Engineer: The target is a DUF4907 domain-containing protein from Chitinophagales: MKKNLLLITILLLVTAIKISGQNVQGSSQVNTQSKLTYKIINSPYNTYGYDVYADGKLLIHQTSIPAMQGNKGFAAKTNAARVAELVIEKLHKGIMPPTITKEELQKLKVIP

The starting nanobody, numbered sequentially along its chain, is: QVQLVESGGGLVQTGGSLRLSCAASGRTSSIRIMGWFRQAPGKEREFVSSINLDNGLAFYANSVKGRFTISRDNAKNTVYLQMNSLKAEDTAVYYCAAKDSYGFFGLGGNAKEYWGQGTQVTVSS

Predicted starting complex, target first:
């Protein structure tokens, strides 16, 4: 009698811990050693954006030109790639957040 | 619409700890990123931390790395900021923020950003 009650209690506690633990998730930190990659994506109006990945996990989904309003991306894939590479460079340098300014976009010649 | 409610602020001594919570309610299924900003008197609002709700990737301002940890409970639509080794410089109103696209808060495209009312954190000597 006592052994069976104790076993049921232990089983219920283990089950409850597993169920409770499934919903509370920790975090992983992007650092200067993370493997950063990007892909060019399609955006509205035949424009282009980029996805940036850290160790294979999606980090940034950018469908529009950063620092500008609206939903249009870059006119050319090469322009989107230049900005994605600048974002990756900033992340590797520990610049957080890796903000892109309109002035930087103009210097890269990726906007008119 | 999304509403954000912060809690857990207060008065703490230098070297102490606090845990902030931010609960999201409303149309939360579109939220991809949640995070924290802070604003000290006479200063501009600054980024503290953010987390991707889907994959758990987190970011920290350099001033808080190693001392603050962001985490999430997606079932409760809640994020937490564990603040350890607190300094006088950490005194600020802390704002929870959420956005409906992956990436960072700020200008850029049609992503909706939502802000809480803030919770005061005061670190005394």
């Amino acid at each position: 009698m006592k052994k069976n009650l104790l076993l049921i209690t232990i089983l219920l506690l283990v089950t409850a811990i597993k169920i409770s633990g499934q919903n509370v998730q920790g975090s992983s930190q992007v650092n200067t050693q993370s493997k950063l990659t990007y892909k060019i994506i399609n955006s509205p109006y035949n424009t282009y954006g980029y996805d940036v990945y850290a160790d294979g996990k999606l980090l940034i989904h950018q469908t529009s030109i950063p620092a500008m309003q609206g939903n249009k991306g870059f006119a050319a894939k090469t322009n989107a790639a230049r900005v994605a590479e600048l974002v990756i460079e900033k992340l590797h340098k520990g610049i957080m957040p890796p903000t892109i300014t309109k002035e930087e976009l103009q210097k890269l010649k990726v906007i008119p | 619409q999304v509403q954000l409610v912060e809690s857990g602020g207060g008065l703490v001594q230098t070297g102490g700890s606090l845990r902030l919570s931010c609960a999201a309610s409303g149309r939360t299924s579109s939220i991809r990123i949640m995070g924290w900003f802070r604003q000290a008197p006479g200063k501009e609002r600054e980024f503290v931390s953010s987390i991707n709700l889907d994959n758990g990737l987190a970011f920290y301002a350099n001033s808080v790395k190693g001392r603050f940890t962001i985490s999430r409970d997606n079932a409760k639509n809640t994020v937490y900021l564990q603040m350890n080794s607190l300094k006088a410089e950490d005194t600020a109103v802390y704002y929870c923020a959420a956005k409906d696209s992956y990436g960072f808060f700020g200008l850029g495209g049609n992503a909706k950003e939502y802000w809480g009312q803030g919770t005061q954190v005061t670190v005394s000597s």

Analyst: All structures here, and all verdicts on whether a change helps binding, are computed rather than measured.

Engineer: What does Ala58→Met + Phe104→Asp do to the nanobody?

Analyst: The pair is predicted to be very harmful, leaving no reliable binding pose. Ala58, in CDR2, forms backbone hydrogen bonds with the target's Ser28 and Val30, while Phe104, in CDR3, rests against its Ile60, Met96, Pro97 and Pro98. A charge on that hydrophobic patch is a plausible cause, but the methionine may contribute too.

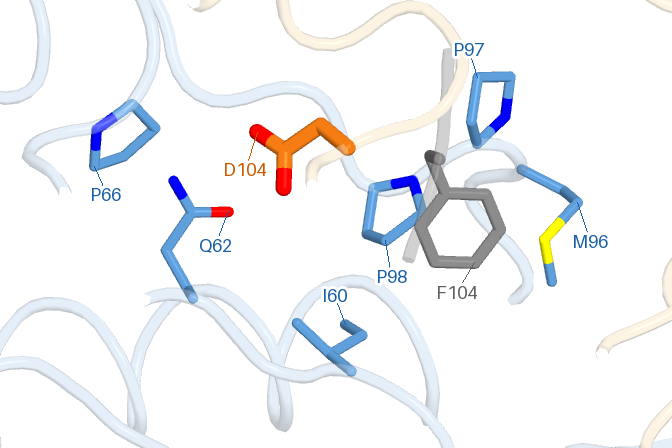
Phe104→Asp laid onto the earlier pose near target Ile60, Met96, Pro97 and Pro98, with the old side chain gray, the new one orange and target residues blue. Throughout, dashed lines are the polar contacts of just the one model drawn; the text follows the consensus of the predictions, so the two can differ.

Engineer: How about Tyr102→Met, in CDR3?

Analyst: It is predicted to be harmless, with no real gain. Methionine covers the same target residues as tyrosine, Leu58, Ile60 and His61, suggesting that the ring is dispensable. The binder's Asn52 loses a hydrogen bond to the target's Leu58 backbone. The starting design remains the current lead.

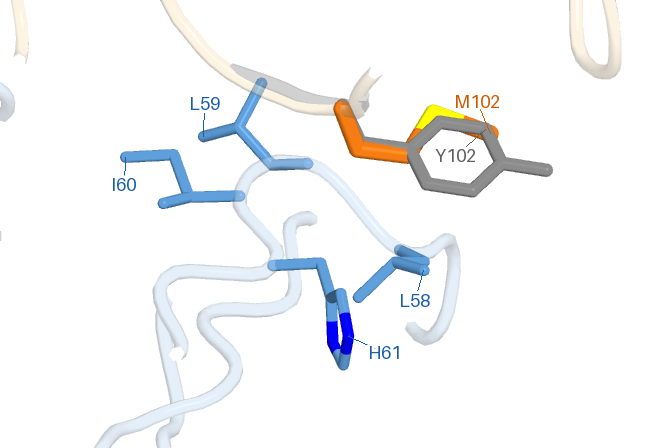
Tyr102→Met beside target Leu58, Ile60 and His61.

Engineer: And Tyr102→Arg?

Analyst: That is predicted to be severely harmful, and the mutant finds no convincing placement. Arginine is long like methionine, but its charge probably suits the target's Leu58 and Ile60 poorly.

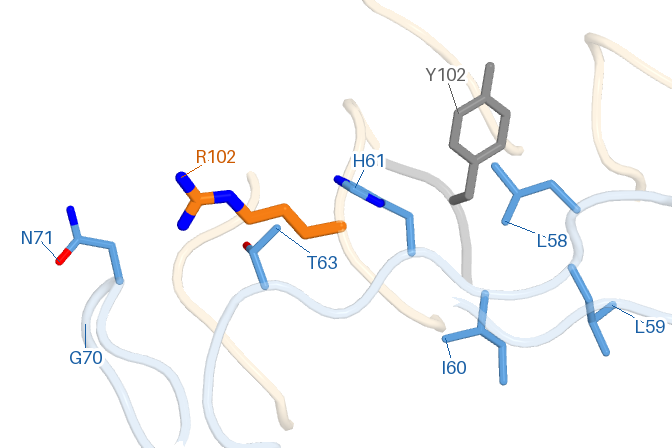
Tyr102→Arg laid onto the earlier pose near target Leu58, Ile60 and His61.

Engineer: What about Gly108→Asp, further along CDR3?

Analyst: This is predicted to be very helpful, and it becomes the current lead. Glycine only grazed the target's Ser64, Ala67 and Met68. Aspartate lies against its Gln62 and Thr63, hydrogen bonding with Ser64 and with Thr63's side chain and backbone. A carboxylate is a natural partner for such hydroxyl-rich loops. The binder's Asn62, Leu107 and Asn110 also gain hydrogen bonds, though Asn52 loses one.

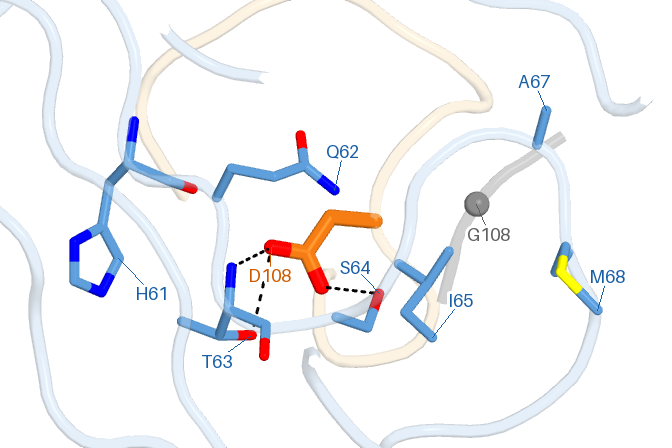
Gly108→Asp beside target Gln62, Thr63 and Ser64.

Engineer: What happens with Asp108→Asn?

Analyst: The change is predicted to be strongly harmful, so aspartate stays. Asparagine keeps the bond to the target's Ser64 but loses the contacts with Gln62 and Thr63, and the binder's Asn110 releases the target's Asn71 backbone. Since the shapes are similar, the charge or the pure acceptor character of aspartate seems to matter.

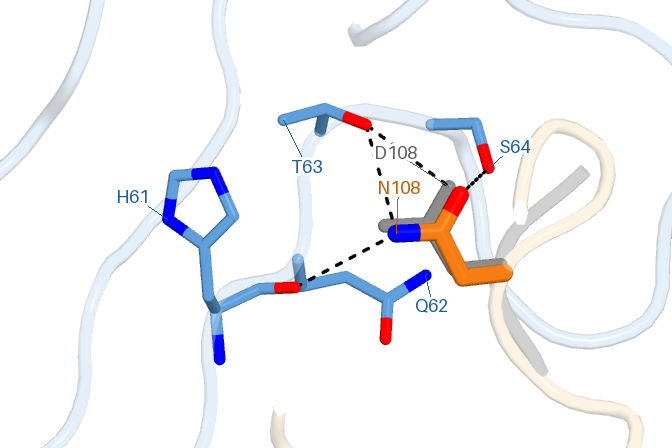
Asp108→Asn near target Gln62, Thr63 and Ser64.

Engineer: Back in CDR2, how does Ala58→Thr fare?

Analyst: It is predicted to be harmless but is not adopted. In the current lead, alanine pairs with the target's Ser28 backbone. Threonine keeps that, adds pairing with Val30, and hydrogen bonds to the Ser28 and Gln29 backbone. However, the binder's framework residues Ile70 and Arg72 lose bonds to the target's Ser27 and Gln25, perhaps cancelling the gain.

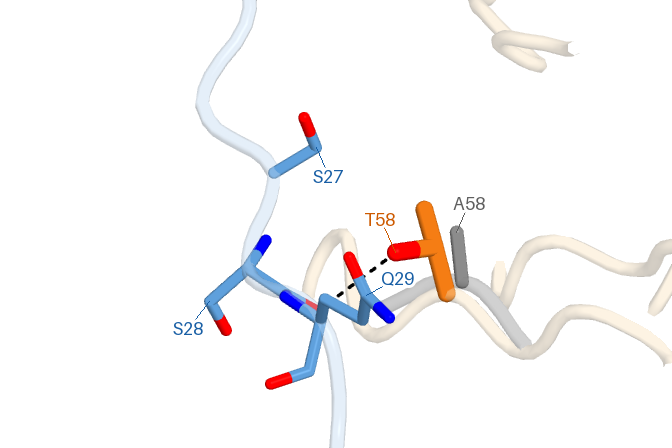
Ala58→Thr beside target Ser27, Ser28 and Gln29.

Engineer: What comes of Tyr102→Met + Asp108→His?

Analyst: Together they are predicted to be very harmful, with no trustworthy pose. Tyr102 had been touching the target's Leu58 and His61, and Asp108 bonding with its Thr63 and Ser64. Methionine was tolerated in the starting design, so suspicion falls on replacing the carboxylate with a bulkier ring, although this mutant cannot separate the changes.

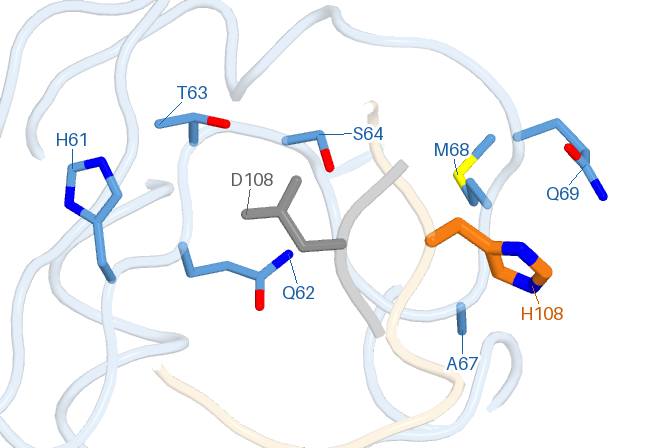
Asp108→His near target Gln62, Thr63 and Ser64.

Engineer: And Leu107→Gln, in CDR3?

Analyst: Predicted to be helpful, this mutant takes over as the current lead. Leucine offered only a backbone hydrogen bond to the target's Gln62. Glutamine retains it, settles against Pro66 and Thr99, and bonds to the Ile100 backbone, which leucine's side chain cannot do. That apparently outweighs the binder's Asp108 losing contact with the target's Thr63.

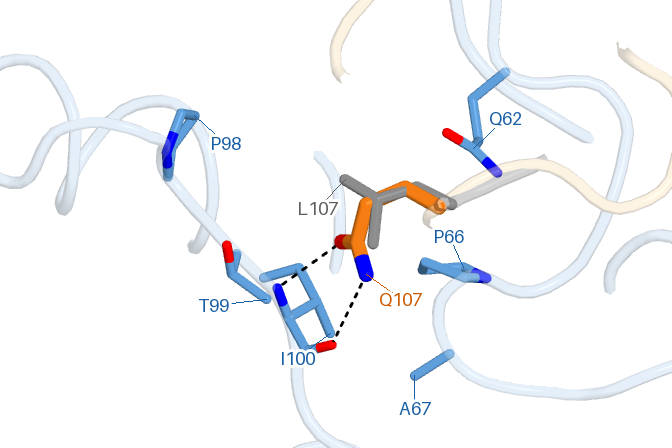
Leu107→Gln among target Gln62, Pro66, Thr99 and Ile100.

Engineer: What about Asn52→Val + Ala58→Thr, both in CDR2?

Analyst: The combination is predicted to be helpful, and both changes enter the current lead. Valine, like asparagine, only brushes the target's Leu58, while threonine again adds bonds to the backbone from Ser28 to Val30. The binder's Asn55, Leu57 and Asn74 gain contacts with the target's Lys57, Ala54 and Gln25, respectively. Threonine alone was neutral in an earlier lead and valine has no separate test, so neither can take the credit.

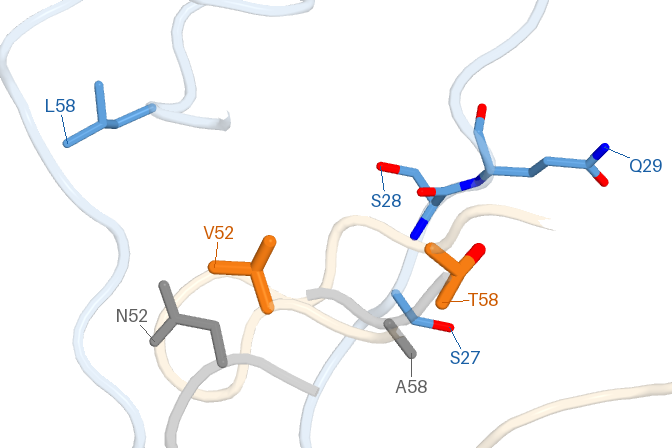
Asn52→Val + Ala58→Thr with target Ser28, Gln29 and Leu58.

Engineer: How does Tyr102→Ala compare?

Analyst: It is predicted to be harmful and is dropped. Alanine still touches the target's Leu58 and Ile60 and pairs with the His61 backbone, but no longer lies against His61. The binder's Phe47, Asn55 and Thr58 also lose contacts. With the methionine and arginine results, this suggests that the site prefers a large, uncharged side chain.

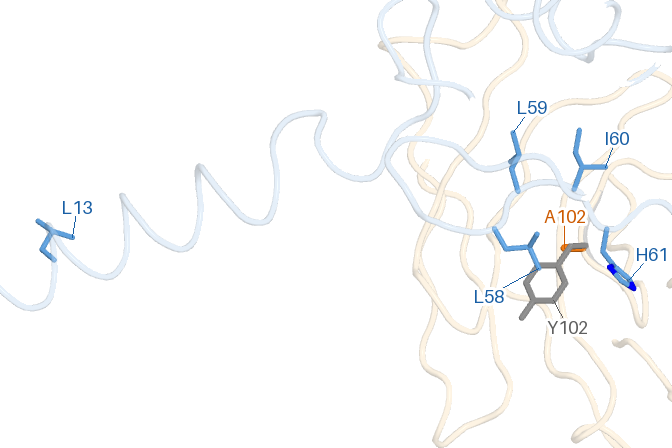
Tyr102→Ala beside target Leu58, Ile60 and His61.

Engineer: And its neighbor, Ser101→Gln?

Analyst: That one is predicted to be harmless, and serine stays. The longer glutamine rests against the target's His61, which serine hardly reached, but the added contact brings no evident benefit.

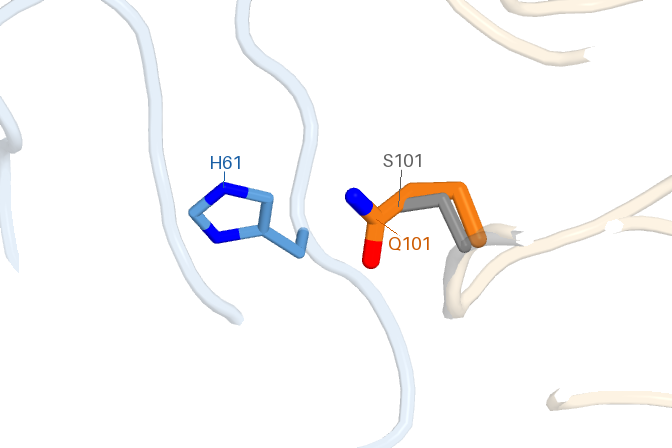
Ser101→Gln beside target His61.

Engineer: What does Val52→Ile do?

Analyst: It is predicted to be neutral, so valine is kept. Isoleucine trades a faint contact with the target's Leu58 for a firmer hydrophobic one with Leu59. Possibly offsetting that, the binder's Leu57 leaves the target's Ala54, and its Arg72 and Asn74 lose hydrogen bonds to Gln25.

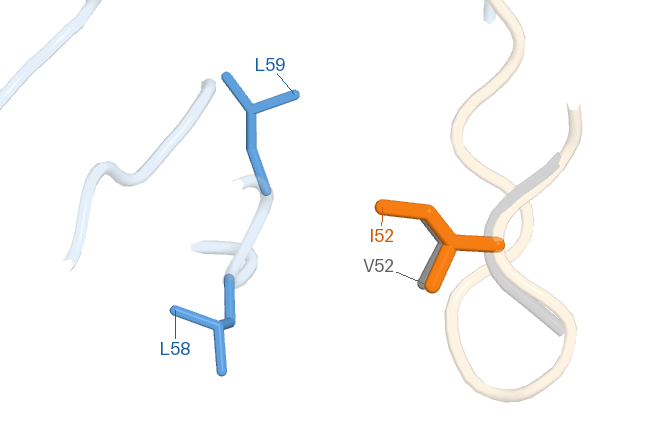
Val52→Ile near target Leu58 and Leu59.

Engineer: How about Asp54→Glu, also in CDR2?

Analyst: The swap is predicted to be harmless, leaving the current lead unchanged. Neither acid makes lasting contact with the target, so the extra length probably matters little. The binder's Asn55 and Asp108 each give up a contact at no apparent cost.

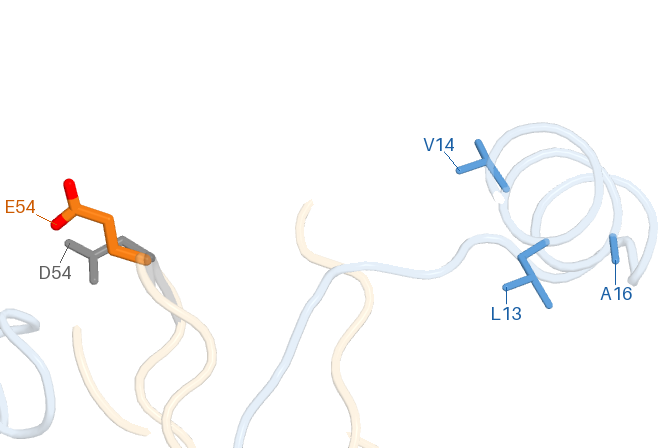
Asp54→Glu with target Leu13, Val14 and Ala16.

Engineer: And Gly109→Phe, in CDR3?

Analyst: This is predicted to make little difference, and glycine remains. Its backbone bond to the target's Ser64 gives way to a ring lying against Ala67, Met68 and Gln69. The binder's Gln107 gains a backbone bond with the target's Ala67, while Asn110 exchanges bonds to Thr63 and Asn71 for one to Gly70. There seems to be room for bulk, with gains and losses balancing.

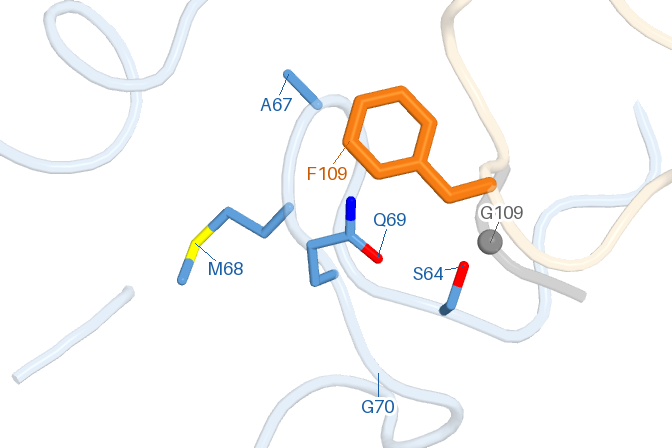
Gly109→Phe near target Ser64, Ala67, Met68 and Gln69.

Engineer: What is the verdict on Gly103→Asp + Asp108→Trp?

Analyst: They are predicted to be highly harmful and are discarded. Gly103 paired with the backbone of the target's Leu59, whereas aspartate only skims Ile60, His61 and Gln62. Tryptophan touches the target's Ala67 but gives up Asp108's contacts with Gln62 and Ser64. The binder's Tyr102 also loses its backbone pairing with the target's His61. CDR3 appears to come loose from this strand, and either change could be responsible.

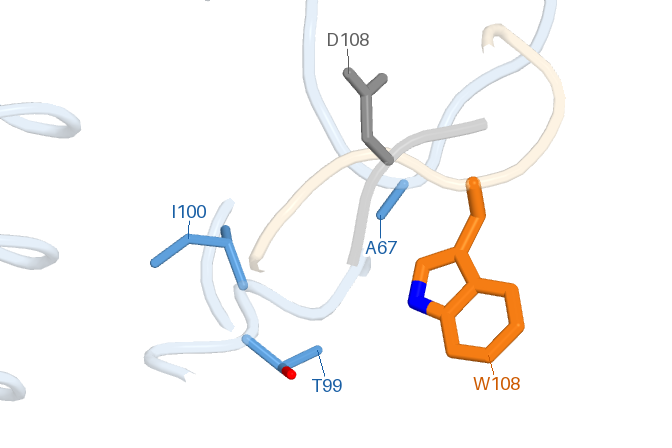
Asp108→Trp near target Ala67, Thr99 and Ile100, with the old binder laid onto the new pose.

Engineer: What about Gln107→Leu + Gly109→Val?

Analyst: This mutant is predicted to be very harmful, so the current lead stands. Leucine still touches the target's Thr99 but loses Pro66 and the bonds to Gln62 and Ile100. Valine trades the bond to the target's Ser64 for contact with Ala67, Met68 and Gln69. The binder's Arg72, Asn74 and Asn110 lose hydrogen bonds too. Undoing the glutamine probably contributes, but valine's share is unknown.

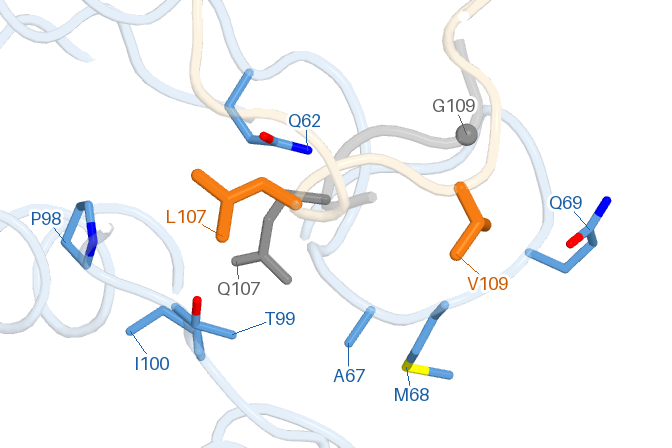
Gln107→Leu + Gly109→Val near target Gln62, Ala67, Met68, Gln69, Thr99 and Ile100.

Engineer: Which design comes out best overall?

Analyst: The one carrying Asn52→Val + Ala58→Thr + Leu107→Gln + Gly108→Asp, which is predicted to bind far better than the start, with a confidently modelled interface. Its sequence is: QVQLVESGGGLVQTGGSLRLSCAASGRTSSIRIMGWFRQAPGKEREFVSSIVLDNGLTFYANSVKGRFTISRDNAKNTVYLQMNSLKAEDTAVYYCAAKDSYGFFGQDGNAKEYWGQGTQVTVSS

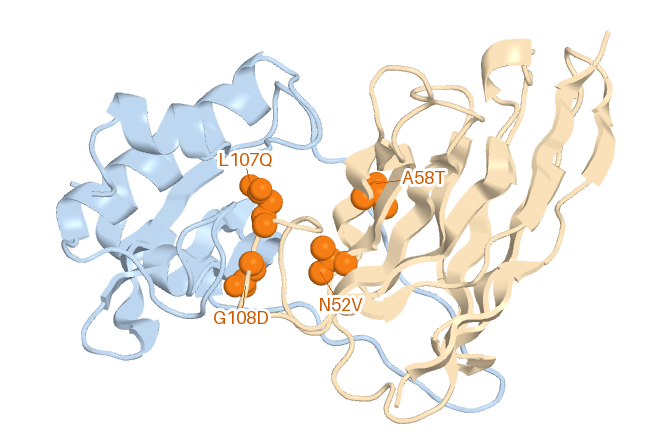
The final complex, with the target pale blue, the binder pale orange and side chains that differ from the start as orange spheres.

Engineer: So what does this target want from a binder?

Analyst: The predictions favor a CDR3 that follows the target's strand from Leu58 to Gln62, pairing its backbone through Tyr102 and Gly103. Binder position 102 suits a large, uncharged side chain such as tyrosine or methionine, and Phe104 covers the target's hydrophobic patch of Ile60 and Met96 to Pro98. Beyond that, the preference turns polar: aspartate at binder position 108 beside the target's Gln62 and Ser64, and glutamine at 107 reaching its Ile100 backbone.

CDR2 provides another anchor, with Gly56 and Thr58 bonding along the target's Ser28 to Val30, and Leu57 and Phe59 covering its Val30 and Leu59. Valine at 52 with threonine at 58 is favored as a pair. Binder positions 54, 101 and 109 each tolerate a larger residue without gain.

The predictions argue against arginine or alanine at 102 and against replacing Asp108, even with asparagine. Acids at 103 or 104 also look risky, though that evidence comes only from paired changes.